# Fitting a helical minibinder to a sigma factor

This site poses a problem of mixed chemistry. Its helices display leucines and isoleucines among charged and polar side chains, so a binder must cover hydrocarbon without stranding a charge away from water. The target is a sigma-70 family RNA polymerase sigma factor from Cytophagales, possibly just one domain of it. All structures and binding outcomes here come from a predictive model, and none is measured experimentally.

Target sequence: MDLLNFKQSVLPSKNKLFRFAKRFMGSSADAEDIVQDVFMRLWDIRERLDTYNSVEALAMQITKNMCLGKLRSKKNYFSSIEDHGDHVVTMPSTLLPDKKFELQDTKKLIEKIIEQLPATQRIVLQLRDIEEYELSEIAEIIQRDEAYVRVNLCRARKKLRETLIQLNIHGSY

Starting binder: SKEEELARLGSELYELMIDKDASEDEIDEAGKKVAKLMRDNDIPLSQMPQHVIMAARYAAVVHLKL

Backbone model:
Amino acid sequence: MDLLNFKQSVLPSKNKLFRFAKRFMGSSADAEDIVQDVFMRLWDIRERLDTYNSVEALAMQITKNMCLGKLRSKKNYFSSIEDHGDHVVTMPSTLLPDKKFELQDTKKLIEKIIEQLPATQRIVLQLRDIEEYELSEIAEIIQRDEAYVRVNLCRARKKLRETLIQLNIHGSY
Amino acid sequence: SKEEELARLGSELYELMIDKDASEDEIDEAGKKVAKLMRDNDIPLSQMPQHVIMAARYAAVVHLKL
């Protein structure tokens, strides 16, 4: 595969890979580095890319694995960060119930809730609800069956709903 | 009005969200209705009941990619 054909196969995915990486890494610079590393890895195996069902799914799988690898390194350094109590949303004082409820404040809260999801639930939610992959494509990306994807999507959405309901109740205290 | 319709659809979605027996499909369909209304209109949320705001925000995340 020559450089032109490689670019035509891979570059349409660039923005999706960047958004995914930025969501998990939190830094545009780190996300750019990950996307560059993904493209270099795809280039290294370019003669075998036609053996894959979807180069985009492979690219996203590699991106996901690189993000998880970097997060595991940080987790080992800060070992307890992602193991917060599973029902506890640490309420910033700016979310006290008698404040006027603004759409921007709700958005920040929802983003914090998503960041607190277990990694698999967060990945599946990102791929389905933000990147709009079909369940079969997500299953290929994460290397699990569609039932596993569906269960984790259901769990992610349920935790989001439960947290929002909990905040509505506490907003009246 | 569109504000009244959002309050009604948002309240319906919220009731499904708190219902232990509601299916994911029921919640999803109610969420799509809220999302469609929000996508097609510029409805201020600051004047809505808090439960409608929370339901609308959930629908926006899941169906509007916001």

The binder has 66 residues and meets the target through three helices. In what follows, positions up to 66 are the binder's and higher numbers are the target's. Each design is built on, and compared with, the parent sequence, meaning the best one so far.

## The rim of the interface and the C-terminal end

E24A + L66M leaves predicted affinity about the same. Glu24, on helix 2, forms a salt bridge with the target's Arg161 and rests against Cys154, whereas alanine only grazes the cysteine. The terminal Met66 brushes Lys107, as leucine does, and also Glu111. The salt bridge seems dispensable, at least in this pairing.

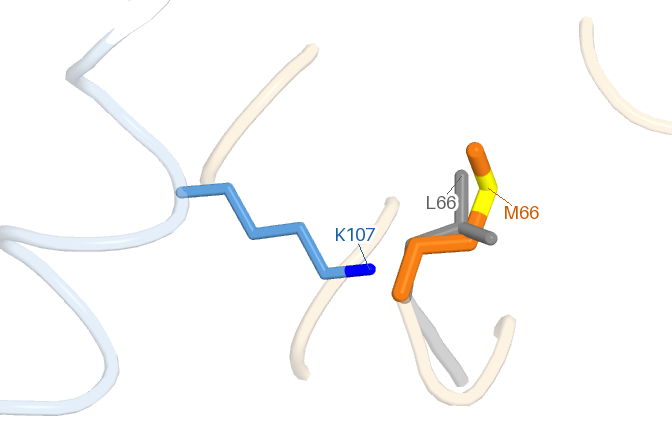
L66M beside the target's Lys107, with the old side chain in gray, the new one in orange and target residues in blue. Each close-up shows one of several predicted models, with close polar atoms joined by dashes; the description keeps to bonds found in a majority of the models.

Y14P + L45V + H51Y is predicted to bind far worse, and the model cannot place the binder reliably. In the parent, Tyr14 hydrogen-bonds to the target's Asn168, loop residue Leu45 has no lasting contact, and His51 skims Asn168. Proline removes that hydrogen bond and may disrupt helix 1, although the three substitutions cannot be separated.

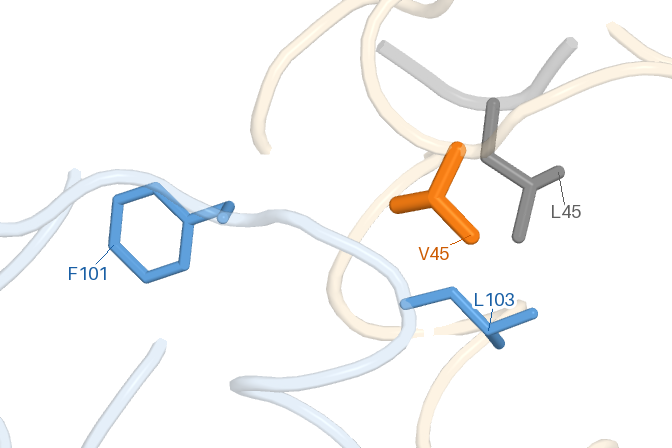
L45V near the target's Phe101 and Leu103.

With R57K, predicted affinity holds steady. Both side chains lie against the target's Thr106 from helix 3, and both offer a long hydrocarbon stem with a positive tip. Arginine's guanidinium group appears unnecessary.

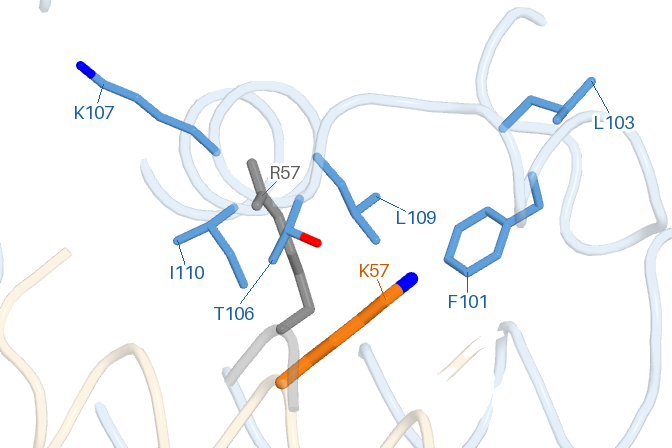
R57K with the target's Thr106, Leu109 and Ile110 among the surrounding residues.

K65G brings a predicted gain and becomes the parent sequence. Lys65, just past helix 3, leans on the target's Glu132, while glycine lightly touches Asp129 and Ile130. Losing an oppositely charged neighbor is not an obvious advantage. Perhaps a small, flexible residue lets the tail settle more easily, but the contacts do not establish this.

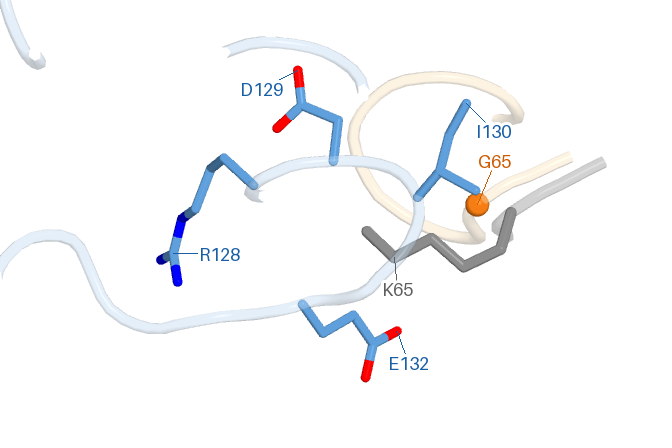
K65G near the target's Arg128, Asp129, Ile130 and Glu132.

## The surface around the target's Leu160 and Arg161

Predicted affinity falls sharply with Y58H, which yields no dependable complex. Tyr58, on helix 3, lies across the target's Leu160, Arg161 and Leu164 and hydrogen-bonds to Arg161. Histidine is aromatic too, but it is shorter and more polar, so it probably cannot both cover the leucines and reach the hydrogen-bond partner.

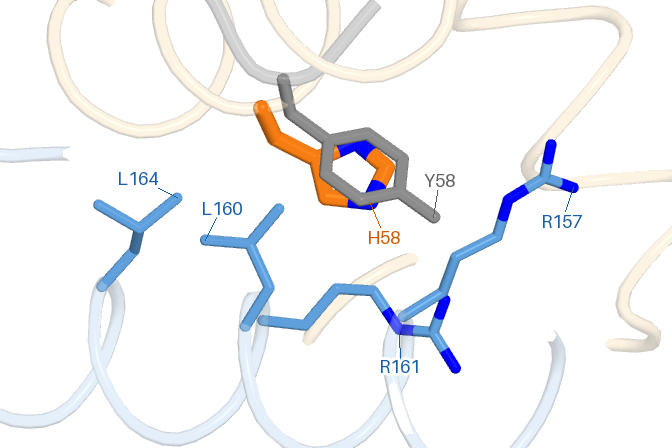
Y58H among the target's Arg157, Leu160, Arg161 and Leu164.

I18F + E24K + Y58L gives a large predicted loss, with the binder's position left uncertain. Phenylalanine adds bulk where Ile18, on helix 1, meets the target's Ile165. Lysine puts a positive charge where Glu24 pairs with Arg161, and leucine lacks both the ring and the hydroxyl of Tyr58. Any of these could contribute.

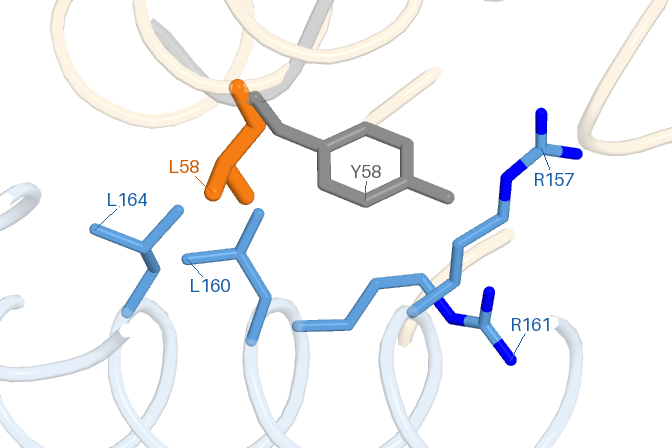
Y58L, with the variant laid onto the earlier design's pose, beside the target's Leu160, Arg161 and Leu164.

I18Y + I27E + V61K is expected to hurt greatly, and no convincing pose emerges. In the parent, Ile18 contacts the target's Ile165, Ile27 on helix 2 lies along Arg161, and Val61 on helix 3 nestles against Ile110 and Leu160. Burying lysine among those last two hydrocarbon side chains would be costly, though that is only one possible cause.

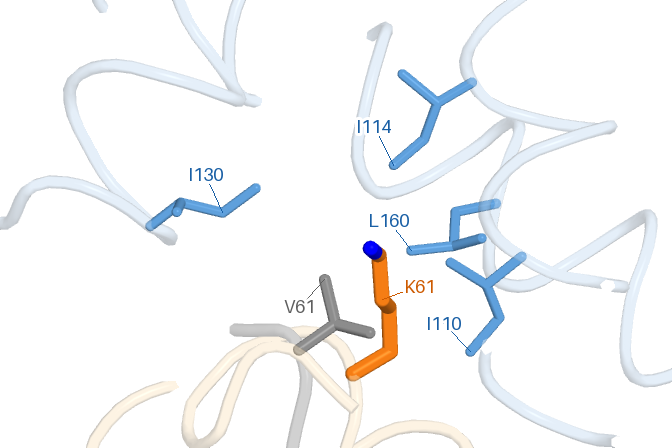
V61K facing the target's Ile110, Ile114, Ile130 and Leu160.

## The flanks of helices 2 and 3

D28E + R57E + L66I makes little difference to predicted affinity. Asp28, on helix 2, has a salt bridge to the target's Arg157, which the longer glutamate only grazes. Glu57 stays against Thr106 but lacks the hydrogen bond to it and the Ile110 contact that arginine makes in this parent. Ile66 adds a backbone hydrogen bond to Lys107, Met54 reaches Ile165, and Tyr14 leaves Asn168. Losses and gains may cancel, but a positive charge at position 57 looks optional.

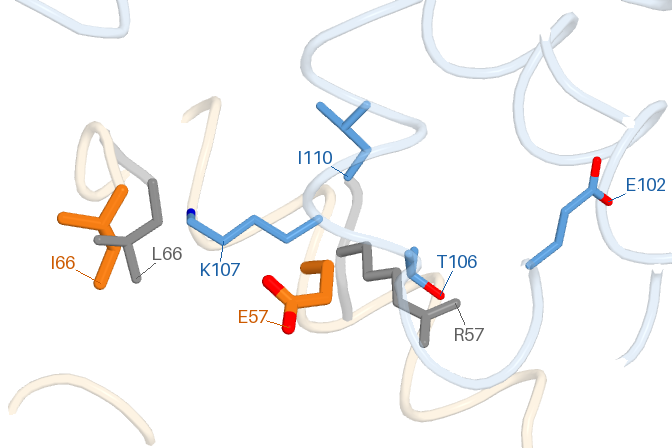
R57E + L66I near the target's Glu102, Thr106, Lys107 and Ile110.

E24L is predicted to bind much worse, with no trustworthy arrangement of the two chains. Leucine cannot make Glu24's salt bridge to the target's Arg161, but neither can alanine, which is tolerated alongside L66M in an earlier parent. A bulky nonpolar group may fit poorly between Cys154 and Arg161, though the contacts leave the difference unexplained.

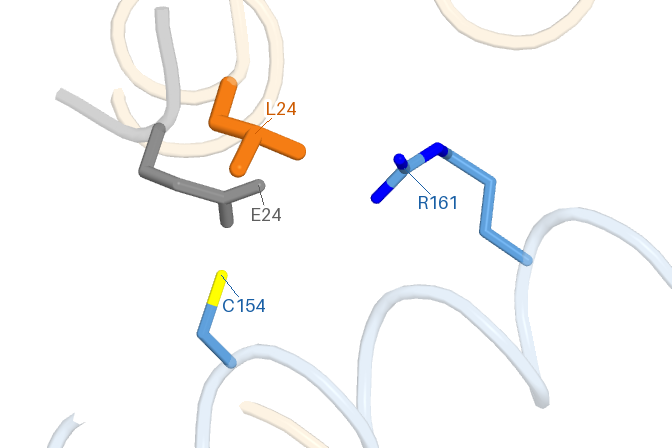
E24L beside the target's Cys154 and Arg161.

## Helix 3 along the target's Leu164 and Asn168

Predicted affinity rises with D42N + M54A, and both substitutions enter the parent sequence. Loop position 42 has no stable target contact before or after losing its charge. Met54 rests on the target's Asn168, whereas alanine only skims it and Leu164, and the binder's Arg57 now reaches Leu164. The smaller side chain may make room for this, but neither substitution is tested alone.

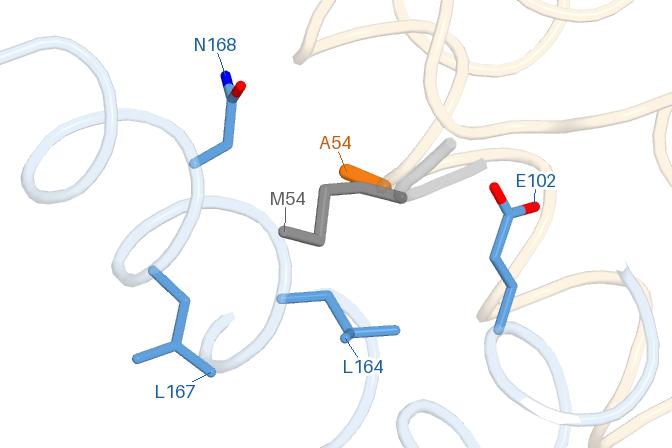
M54A near the target's Glu102, Leu164, Leu167 and Asn168.

Q50D + A54Q + V62P produces a steep predicted loss. The binder shifts, so position 50 trades a light touch on the target's Asn168 for contact with Tyr173, and Gln54 settles on Asn168. Val62 sits against Asp129 and Arg157, but proline only brushes Asp129, Ile130 and Glu132. Arg57 loses its hydrogen bond to Thr106, Tyr58 leaves Arg157, and Val61 leaves Leu160. Proline may distort the end of helix 3, although its companions could share the blame.

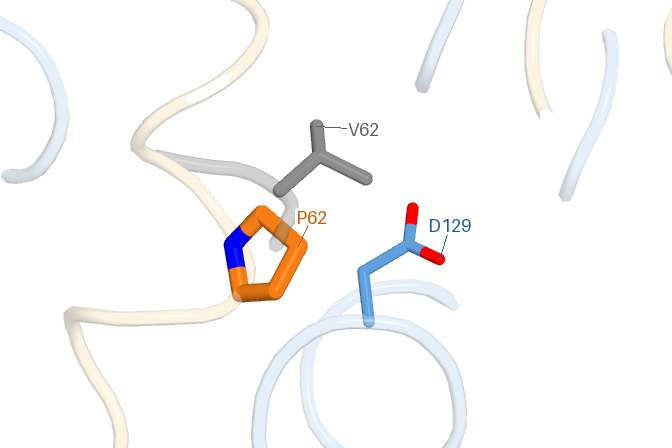
V62P beside the target's Asp129, with the old binder laid onto the new pose.

With Y58P, predicted affinity decreases drastically and the model finds no reliable placement. In this parent, Tyr58 spans the target's Arg157, Leu160, Arg161 and Leu164 and keeps its hydrogen bond to Arg161. Proline lacks that reach, as histidine probably does, and may also kink the helix.

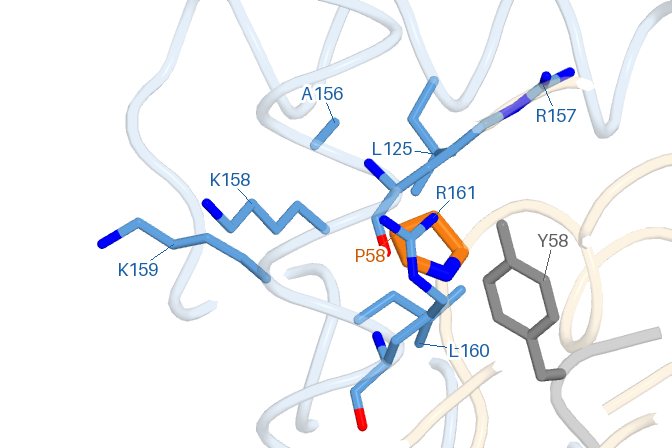
Y58P, with the variant laid onto the earlier design's pose, near the target's Arg157, Leu160 and Arg161.

D28R + Y58H + V62L is also predicted to bind far worse, again without a credible pose. Arg28 would face the target's Arg157 with a like charge, and Leu62 adds bulk where valine meets Asp129 and Arg157. Because Y58H alone causes a large predicted loss in an earlier parent, this design says little about the other two.

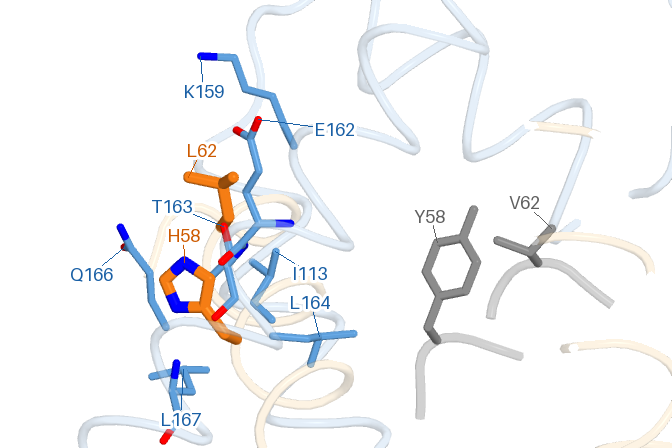
Y58H + V62L, with the variant laid onto the earlier design's pose, near the target's Ile113, Thr163, Leu164 and Leu167.

R57I leaves predicted affinity essentially unchanged. Arginine hydrogen-bonds to the target's Thr106 and contacts Leu109 and Leu164, while isoleucine lies against Phe101, Thr106, Ile110 and Leu164. Elsewhere, the salt bridge from Asp28 to Arg157 disappears. Nonpolar packing may compensate for the lost polar bonds.

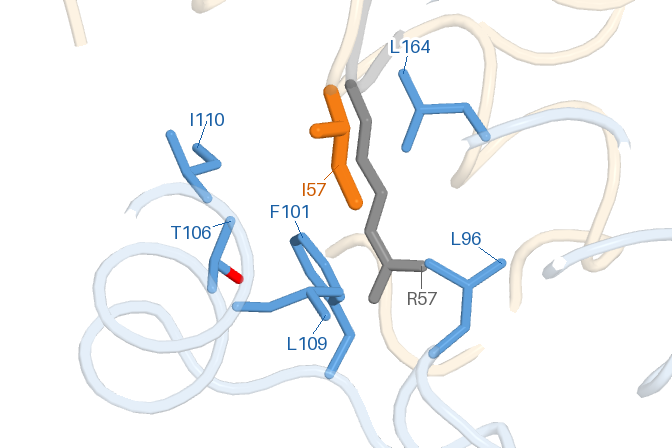
R57I among the target's Phe101, Thr106, Leu109, Ile110 and Leu164.

## Helix 1, the loops and the face of helix 3

Y14R + M17W + L66Y is expected to hurt severely. Tyr14 touches the target's Ile165 and hydrogen-bonds to Asn168, which arginine scarcely reaches. Trp17 keeps methionine's contacts with Arg161 and Ile165. Tyr66 settles on Thr106 and Lys107, and Leu45 also meets Thr106. However, Ile18 leaves Ile165, and Tyr58 loses Leu164 and its hydrogen bond to Arg161. New contacts at the edge apparently cannot make up for a loosened center.

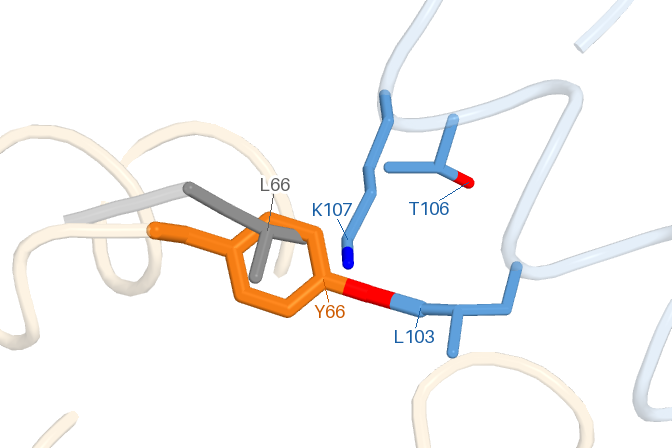
L66Y near the target's Leu103, Thr106 and Lys107.

N42G has no appreciable effect on predicted affinity. Neither asparagine nor glycine keeps a contact with the target from this loop, which suggests that the amide side chain contributes little.

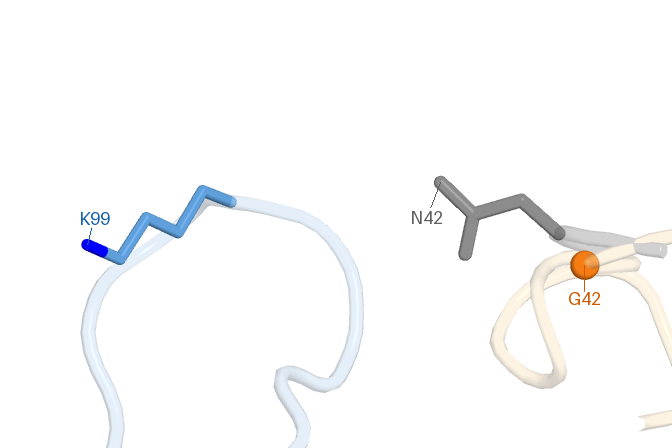
N42G with the target's Lys99.

Predicted affinity increases with I18K + A54M + R57I, and all three are kept. Lys18 retains isoleucine's contact with the target's Ile165, presumably through its hydrocarbon stem. The restored Met54 covers Leu164, Leu167 and Asn168, where alanine makes only glancing contacts. Ile57 gives up arginine's hydrogen bond to Thr106 and lies against Ile110 and Leu164. Gln50 gains hydrogen bonds to Asn168, including its backbone, while Met17 moves from Ile165 to Leu164 and Val62 leaves Asp129. Since R57I alone is neutral, the gain seems to need at least one of its companions.

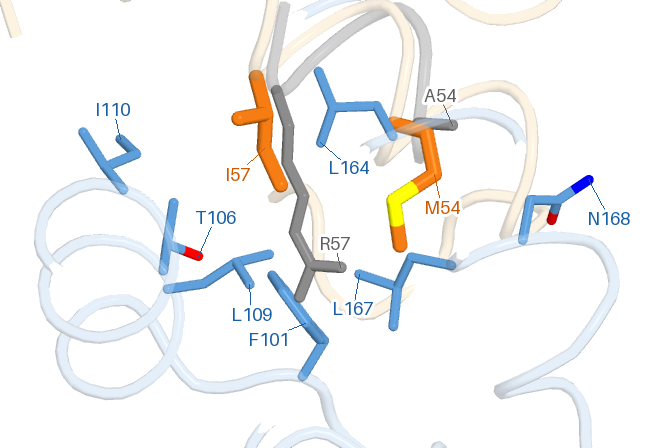
R57I + A54M among the target's Ile110, Leu164, Leu167 and Asn168.

## The interface as a whole

This last design is the best overall. It differs from the start by I18K + D42N + R57I + K65G and is predicted to bind far better, with a confidently modelled interface.

Final binder: SKEEELARLGSELYELMKDKDASEDEIDEAGKKVAKLMRDNNIPLSQMPQHVIMAAIYAAVVHLGL

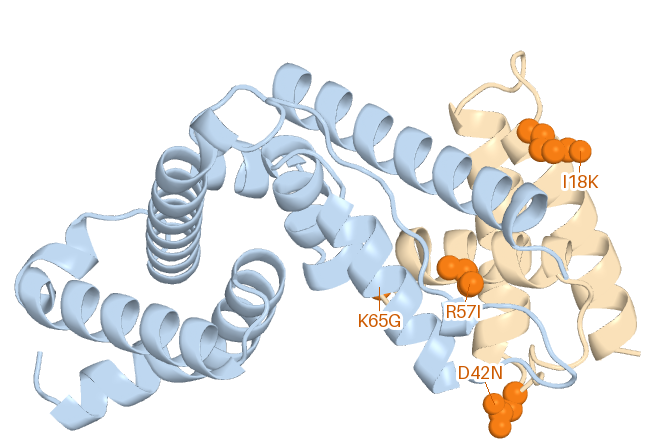
The whole final complex, with the target in pale blue, the binder in pale orange and side chains that differ from the start as orange spheres.

The predictions favor an intact helix 3 with tyrosine at position 58, covering the target's Leu160 and Leu164 and hydrogen-bonding to Arg161. Around it, Val61, Ile57 and Met54 supply nonpolar surface for Ile110, Leu160, Leu164 and Leu167. Position 57 also accepts charged side chains, and position 54 accepts alanine. Tyr14 and Gln50 offer hydrogen bonds to the target's Asn168, while Met17, Lys18, Ile27 and Val62 lay hydrocarbon along the same target helix. At the rim, the predictions favor glycine at 65 and tolerate glutamate or alanine at 24.

The clearest things to avoid are replacing Tyr58 and putting leucine at 24. Helical prolines at 14 or 62, lysine at 61, and positive charges at 24 or 28 facing the target's arginines also accompany large predicted losses, though only in combination with other substitutions.